Interviewer: The target is a bacterial HEAT repeat domain-containing protein: MQGELKEMIADFMQKGFLENMIDMFKHDTSLYSITGDLLRDERVRVRIGVAALLEELQKERPLEARLALTSLLPLLRDNNPAVRGDAAYLIATVGGREGLESLKPLLNDPEPQVAEIVRDILDEE

The starting nanobody, numbered sequentially along its chain, is: QLQLVESGGGLVQAGGSLRLSCTASGFTRIMGWFRQGPGKEREFVASITVSRGRTYYADSVKGRFTISRDNAKNTLYLQMNSLKSEDTAVYYCAATERYLFSGEQFVLGVQYWGKGTRVTVSS

A model of the two together, with the target as the first chain:
Amino acid sequence: MQGELKEMIADFMQKGFLENMIDMFKHDTSLYSITGDLLRDERVRVRIGVAALLEELQKERPLEARLALTSLLPLLRDNNPAVRGDAAYLIATVGGREGLESLKPLLNDPEPQVAEIVRDILDEE
Amino acid sequence: QLQLVESGGGLVQAGGSLRLSCTASGFTRIMGWFRQGPGKEREFVASITVSRGRTYYADSVKGRFTISRDNAKNTLYLQMNSLKSEDTAVYYCAATERYLFSGEQFVLGVQYWGKGTRVTVSS
């Protein structure tokens, strides 16, 4: 069941089992589809774990890490500005040129901190 | 590998002032200071965003400490005024390349630590 797998992965991230998570994603790329849900987890350590995971997978398997883009893109329209801001960072990390293009509308985000994150990201690229 | 080099620690009398510096060898998005007193856990002191200079402070230092940054020199500062014996600690420069929304996430998201600089406040 995908819900049970998502909860198990969230628990592993909360506990800091990053190397295990890296190995799981290398073995089963269908797991990239849950990264968006993990970024909405209420536990800060889970959200930081998603960032650490995707950063490492981008280094090792950049073509596969791009698969996270589909699950992250909807978060740019989330009602919670923290989710929009964190998603923008991760999309920039793994999404290539397509990801960076998707961030441009958030330059006008109603939350000033989200617009600031996106402006800084785009100015660096 | 990004490196952080602190300086400016030393011995100072209570009520005095001291300024710490930290130079980063590369790109960062958030920098900050933590400290660890004798027998205590490392605790957050202050942080600043590199791009727009947004600052956050622990309650115990508000009004006495000021964090700032010189972007041209890639150098972080902590101006410590009205020092108390409780401020005695090793002070660590901290940094991250992650640009996550919540300021409290910096505490958990530090990627790089300096070696620390000792501050001793005598009475």

All structures and outcomes here are computed predictions, not measurements.

The first change is Leu100→Arg in the binder. What happens?

Designer: Leu100 rests against the target's Asp86 and Tyr89. Replacing it is predicted to be deleterious, and the starting design remains our reference. The variant has no reliable placement on the target, which suggests that this spot suits a compact hydrophobic side chain better than a long charged one, despite the nearby aspartate.

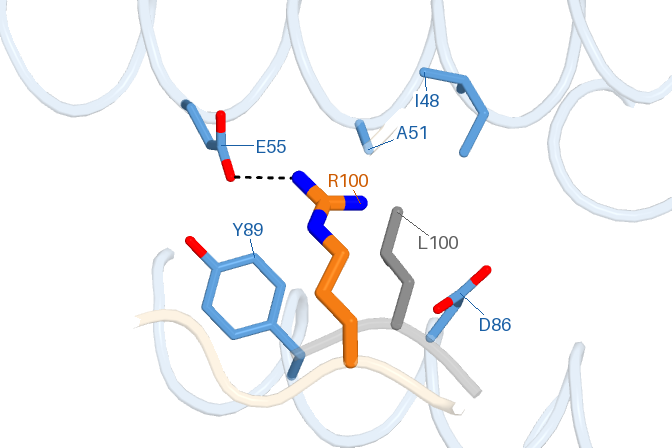
Leu100→Arg, with the old side chain gray, the new one orange, and target Ile48, Ala51, Glu55, Asp86 and Tyr89 blue. Each close-up shows one of several predicted models, with close polar atoms joined by dashes; the text goes by what most predictions agree on, which may be fewer bonds.

Interviewer: What about Arg29→Lys, Glu97→Asn, Phe101→Tyr and Gln105→Glu together?

Designer: Arg29 forms a salt bridge with target Glu124, Glu97 grazes target Tyr89, and Gln105 touches target Val44. Phe101 lies against the target's Pro81, Ala82, Glu111, Gln113 and Ile117. The modelled interface improves greatly, and this variant becomes the reference.

Lys29 and Asn97 keep their predecessors' contacts. Tyr101 adds target Val114 and a hydrogen bond to Gln113, while Glu105 pairs with target Arg47 and touches Ile48, although it sits near the like-charged Asp86. The new polar contacts plausibly help, but the four changes share the credit.

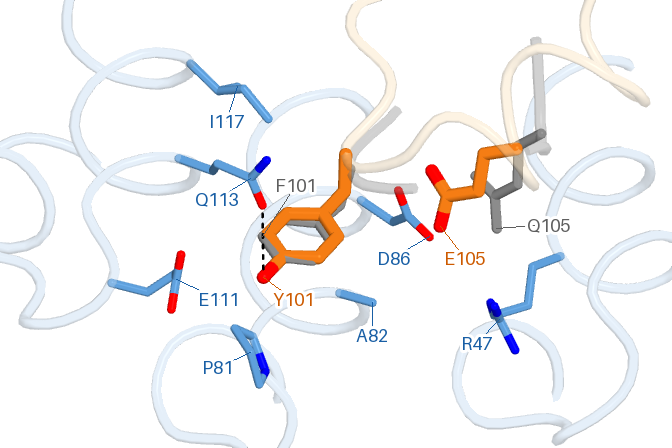
Phe101→Tyr and Gln105→Glu beside target Arg47, Pro81, Ala82, Asp86, Glu111, Gln113 and Ile117.

Interviewer: Lys29 now pairs with target Glu124. What does reverting it, Lys29→Arg, do?

Designer: The modelled interface deteriorates, so lysine stays. Arginine makes the same salt bridge, and the contacts don't explain the preference.

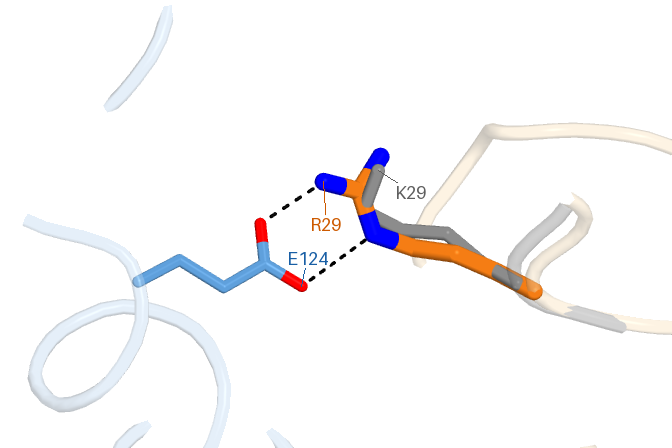
Lys29→Arg beside target Glu124.

Interviewer: How does Arg98→Trp fare?

Designer: Arg98 lies against target Tyr89 and forms a salt bridge with target Glu55. The change is predicted to be strongly deleterious, leaving no dependable pose. Tryptophan cannot supply the charge pair, and its rigid bulk may be hard to accommodate.

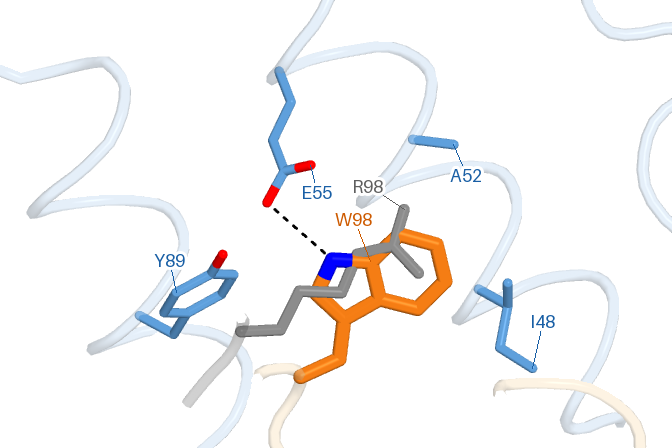
Arg98→Trp among target Ile48, Ala52, Glu55 and Tyr89.

Interviewer: And the charge reversals Arg52→Glu and Glu105→Arg?

Designer: Arg52 bridges to the target's Asp120 and Asp123, close to its Arg119, while Glu105 pairs with target Arg47. The modelled interface deteriorates sharply. Both new residues find target partners, Glu52 with Arg119 and Arg105 with Asp86, but Arg105 also sits near the positive Arg47. The new salt bridges apparently don't make up for the original arrangement, though neither reversal can be blamed individually.

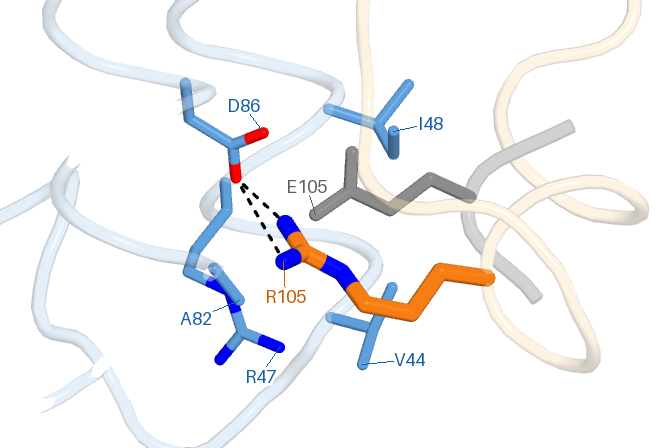
Glu105→Arg near target Val44, Arg47, Ile48, Ala82 and Asp86.

Interviewer: Back at Arg98, with its contacts to target Glu55 and Tyr89, what does Arg98→Tyr give?

Designer: It is predicted to be highly deleterious, and the binder's position becomes uncertain. As with tryptophan, an aromatic ring seems a poor substitute for the flexible, charged arginine.

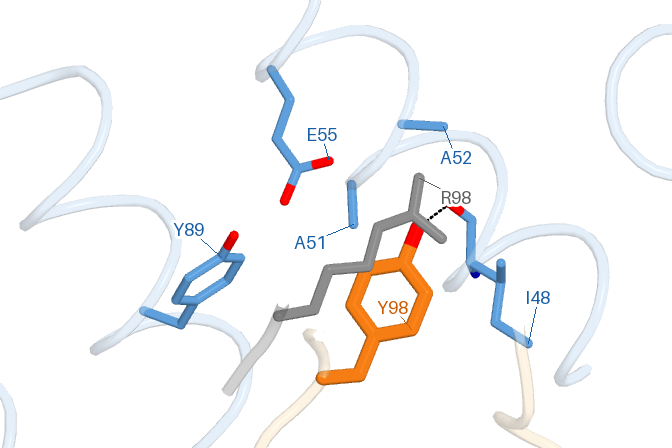
Arg98→Tyr among target Ile48, Ala51, Ala52, Glu55 and Tyr89.

Interviewer: What happens with Leu108→Glu?

Designer: Leu108 touches the target's Val44 and Arg45. The modelled interface improves, and Glu108 joins the reference. It keeps both contacts, reaches target Ile48 and forms a salt bridge with Arg45. Elsewhere, binder Tyr56 gains a hydrogen bond to target Gln113. Glutamate probably suits this spot because its methylene groups preserve the packing while its carboxylate complements the arginine.

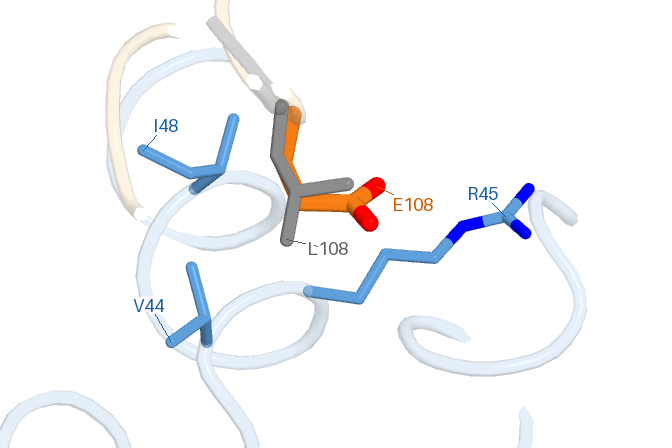
Leu108→Glu beside target Val44, Arg45 and Ile48.

Interviewer: Next come Arg98→Asn, Tyr99→Phe, Tyr101→Phe and Glu104→Arg in one variant.

Designer: Arg98 pairs with target Glu55. Tyr99 contacts the target's Tyr89, Ile117, Asp120 and Ile121 and hydrogen-bonds to its Glu124. Tyr101 occupies the patch around target Gln113, and Glu104 touches target Val44. The modelled interface deteriorates severely, and no trustworthy pose emerges. Losing a salt bridge, removing the hydroxyls and reversing a charge could each contribute.

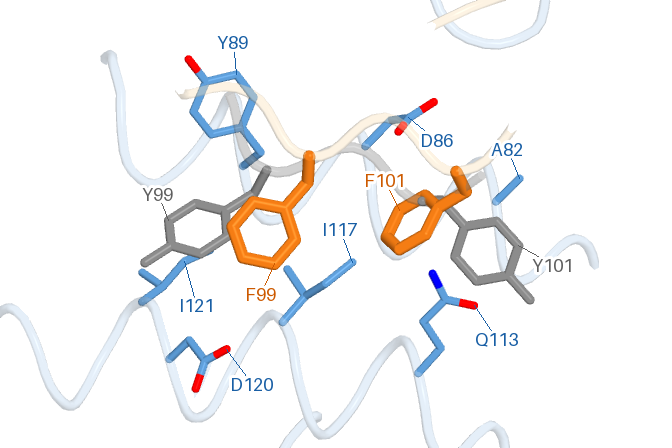
Tyr99→Phe and Tyr101→Phe, laid onto the earlier pose, with target Ala82, Asp86, Tyr89, Gln113, Ile117, Asp120 and Ile121.

Interviewer: What about Lys29→Arg with Arg98→Asn?

Designer: The existing residues form salt bridges with target Glu124 and Glu55, respectively. This pair is predicted to be strongly deleterious, and the binder cannot be placed with confidence. Arg29 is already unfavorable alone, and losing the Glu55 bridge probably adds to the cost.

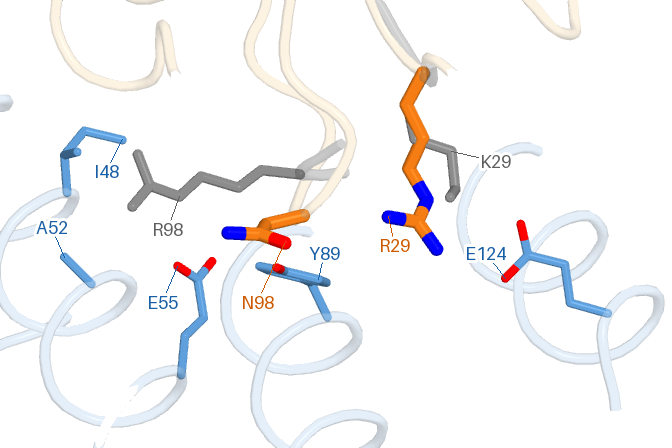
Arg98→Asn and Lys29→Arg, laid onto the earlier pose, with target Ile48, Ala52, Glu55, Tyr89 and Glu124.

Interviewer: And Lys29→Arg with Glu105→Tyr, Gly109→Tyr and Gln111→Ala?

Designer: Lys29 and Glu105 pair with target Glu124 and Arg47, while Gly109 and binder Gln111 only brush target Ile48 and Glu55. The modelled interface deteriorates markedly. Arg29 keeps its bridge, Tyr105 touches target Val44, Tyr109 leans on target Ile48, and Ala111 makes no lasting contact. The aromatic packing may not repay the lost charge pair at 105, but the effects can't be separated.

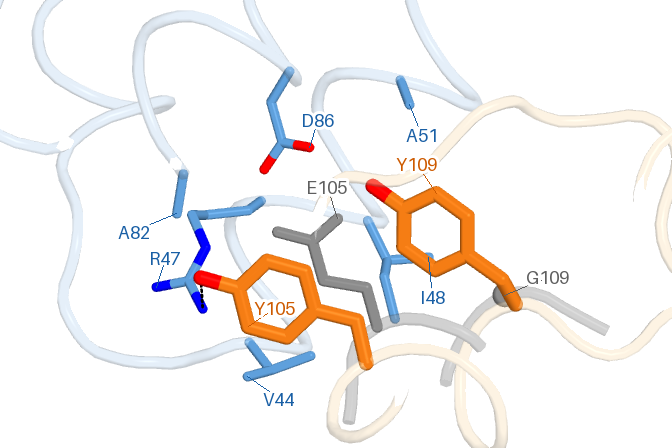
Glu105→Tyr and Gly109→Tyr near target Val44, Arg47, Ile48, Ala51, Ala82 and Asp86.

Interviewer: What does Arg98→Asn do alone, given that the arginine contacts target Glu55 and Tyr89?

Designer: It is predicted to be strongly deleterious, with no well-defined pose. In this reference, a short neutral side chain apparently cannot stand in for the arginine. That could account for much of the loss in both earlier combinations containing Asn98.

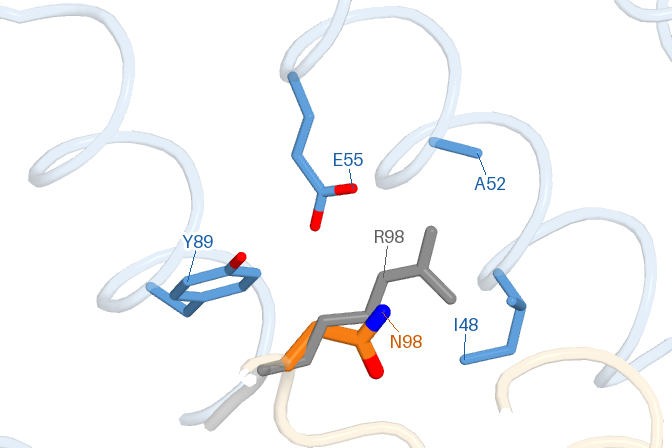
Arg98→Asn, laid onto the earlier pose, among target Ile48, Ala52, Glu55 and Tyr89.

Interviewer: How do Glu105→Pro and Glu108→Leu fare together?

Designer: These glutamates pair with target Arg47 and Arg45, and both touch target Ile48. The modelled interface deteriorates, and the binder shifts. Pro105 has no stable partner, Leu108 moves against target Ala51 and Tyr89, and binder Arg52 loses its bridge to target Asp120. The two acids may help hold the binder in register, although proline could also reshape the loop.

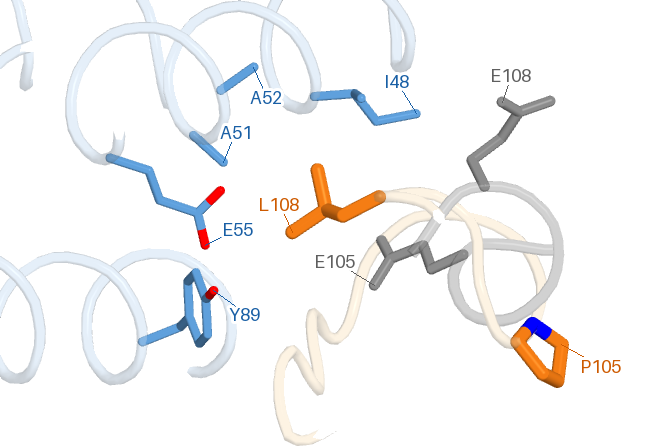
Glu108→Leu and Glu105→Pro, with the old binder laid onto the new pose, near target Ile48, Ala51, Ala52, Glu55 and Tyr89.

Interviewer: What about Arg98→Asn with Gly103→Leu?

Designer: Arg98 contacts target Glu55 and Tyr89, while Gly103 has no consistent contact with the target. The pair is predicted to be beneficial, and both changes enter the reference. Asn98 keeps only the Tyr89 contact, and Leu103 has no steady partner either. Binder Arg52 gains a salt bridge to target Asp123, and binder Tyr99 switches its hydrogen bond from target Glu124 to Asp120.

Since Asn98 alone is strongly deleterious in the same background, Leu103 makes the difference here. Its contacts don't explain how. Replacing a flexible glycine might favor a different loop shape, but Leu103 is untested without Asn98.

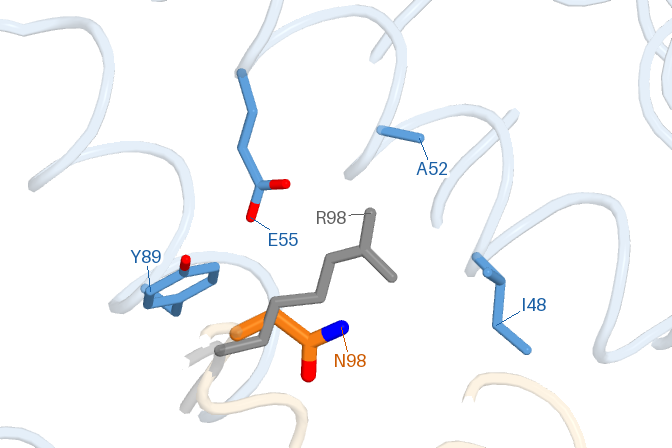
Arg98→Asn among target Ile48, Ala52, Glu55 and Tyr89.

Interviewer: What does Tyr99→Leu do?

Designer: Tyr99 sits against the target's Tyr89, Ile117 and Asp120, hydrogen-bonding to the aspartate. The modelled interface deteriorates greatly, and no convincing pose remains. Leucine is hydrophobic but lacks both ring and hydroxyl, so the site probably needs tyrosine's reach, flat surface or polar tip.

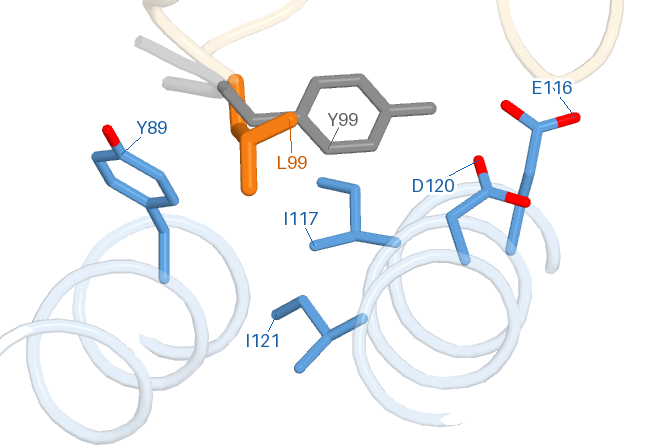
Tyr99→Leu, laid onto the earlier pose, with target Tyr89, Glu116, Ile117, Asp120 and Ile121.

Interviewer: And Arg54→Ile with Glu104→Ser?

Designer: Arg54 touches target Gln113 and pairs with Glu116. In this reference, Glu104 touches target Val44 and pairs with Arg47. Together the changes are predicted to be highly deleterious. Ile54 nestles against target Pro112, Gln113 and Glu116, while Ser104 makes no persistent contact. Giving up a salt bridge on each side of the site likely outweighs the added packing.

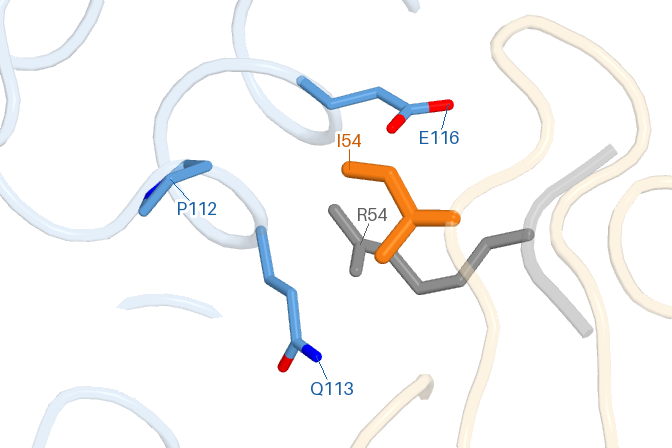
Arg54→Ile beside target Pro112, Gln113 and Glu116.

Interviewer: What happens with Leu100→Thr, Tyr101→Arg, Glu104→Pro and Gly109→Val?

Designer: Leu100 contacts target Ile48, Ala51 and Asp86. Tyr101 lies between the target's Pro81 and Gln113 regions, with backbone hydrogen bonds to Asp86 and Gln113. Glu104 pairs with target Arg47, and Gly109 skims target Ile48. The modelled interface deteriorates severely, leaving the pose unresolved. The changes probably disturb the loop's packing, charge and shape at once, so none can be singled out.

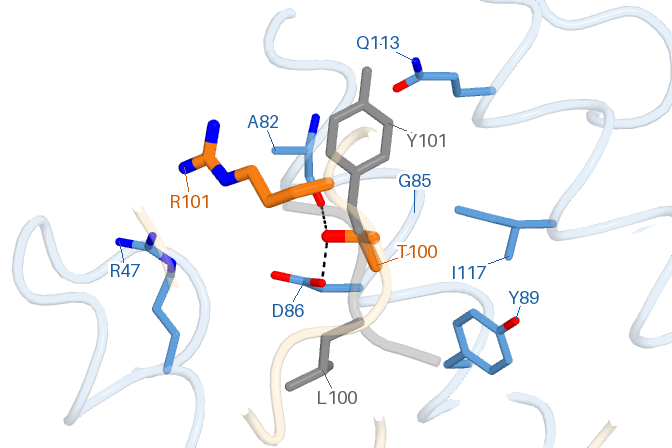
Tyr101→Arg and Leu100→Thr with target Arg47, Ala82, Gly85, Asp86, Tyr89, Gln113 and Ile117.

Interviewer: How about Thr49→Asp with Tyr99→Met?

Designer: Thr49 has no regular target contact, whereas Tyr99 engages target Tyr89, Ile117 and Asp120. This variant is predicted to be strongly deleterious. The binder adopts a different pose, with Met99 against target Val44, Ile48, Ala82 and Asp86, and Asp49 still without a steady partner. Together with the leucine variant, this suggests that Tyr99 anchors the pose, though Asp49 may also play a part.

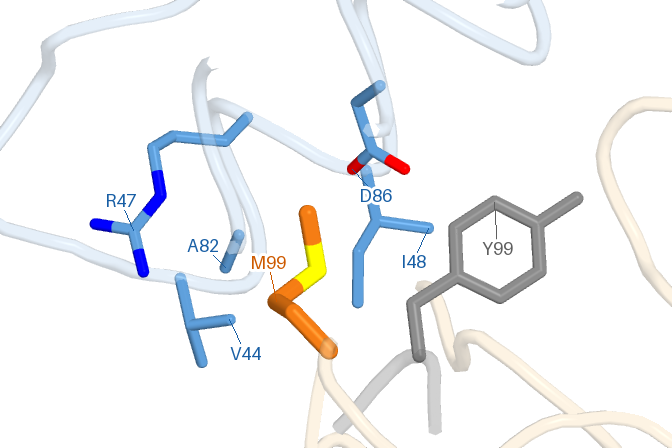
Tyr99→Met, with the old binder laid onto the new pose, near target Val44, Arg47, Ile48, Ala82 and Asp86.

Interviewer: Which design is best overall?

Designer: It is the reference carrying Arg29→Lys, Glu97→Asn, Arg98→Asn, Phe101→Tyr, Gly103→Leu, Gln105→Glu and Leu108→Glu. Its interface is confidently predicted and improves greatly on the start. Its sequence is: QLQLVESGGGLVQAGGSLRLSCTASGFTKIMGWFRQGPGKEREFVASITVSRGRTYYADSVKGRFTISRDNAKNTLYLQMNSLKSEDTAVYYCAATNNYLYSLEEFVEGVQYWGKGTRVTVSS

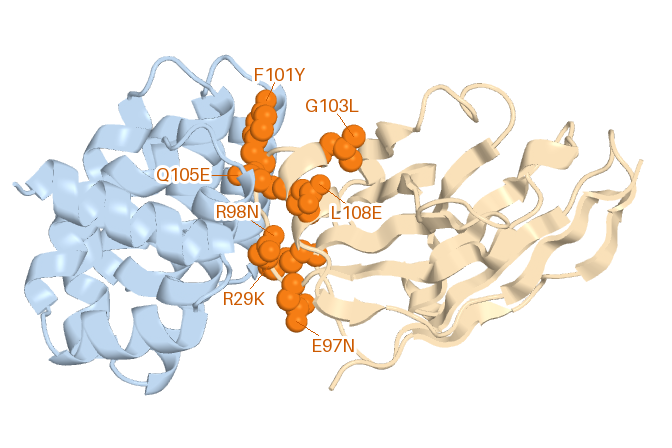
The final complex, with the target pale blue, the binder pale orange and the side chains that differ from the start as orange spheres.

Interviewer: So what does this target want from a binder?

Designer: The predictions favor an aromatic and hydrophobic center. Binder Tyr99 meets target Tyr89, Ile117 and Asp120, binder Leu100 covers target Ile48, Ala51 and Asp86, and binder Tyr101 fills the patch around target Pro81, Ala82, Gln113 and Val114.

Around that center, they favor complementary charges. On one side, binder Lys29, Arg52 and Arg54 face the target's acidic Glu124, Asp123, Asp120 and Glu116, with lysine preferred to arginine at 29. On the other, binder Glu104, Glu105 and Glu108 face target Arg47 and Arg45. Of those acids, only Glu108 is supported by an isolated change.

At binder position 98, they favor either arginine reaching target Glu55 or, better, asparagine accompanied by Leu103. They argue against aromatic rings or an unaccompanied asparagine there, leucine or methionine at 99, arginine at 100, and combinations that reverse the flanking charges or trade their salt bridges for packing alone.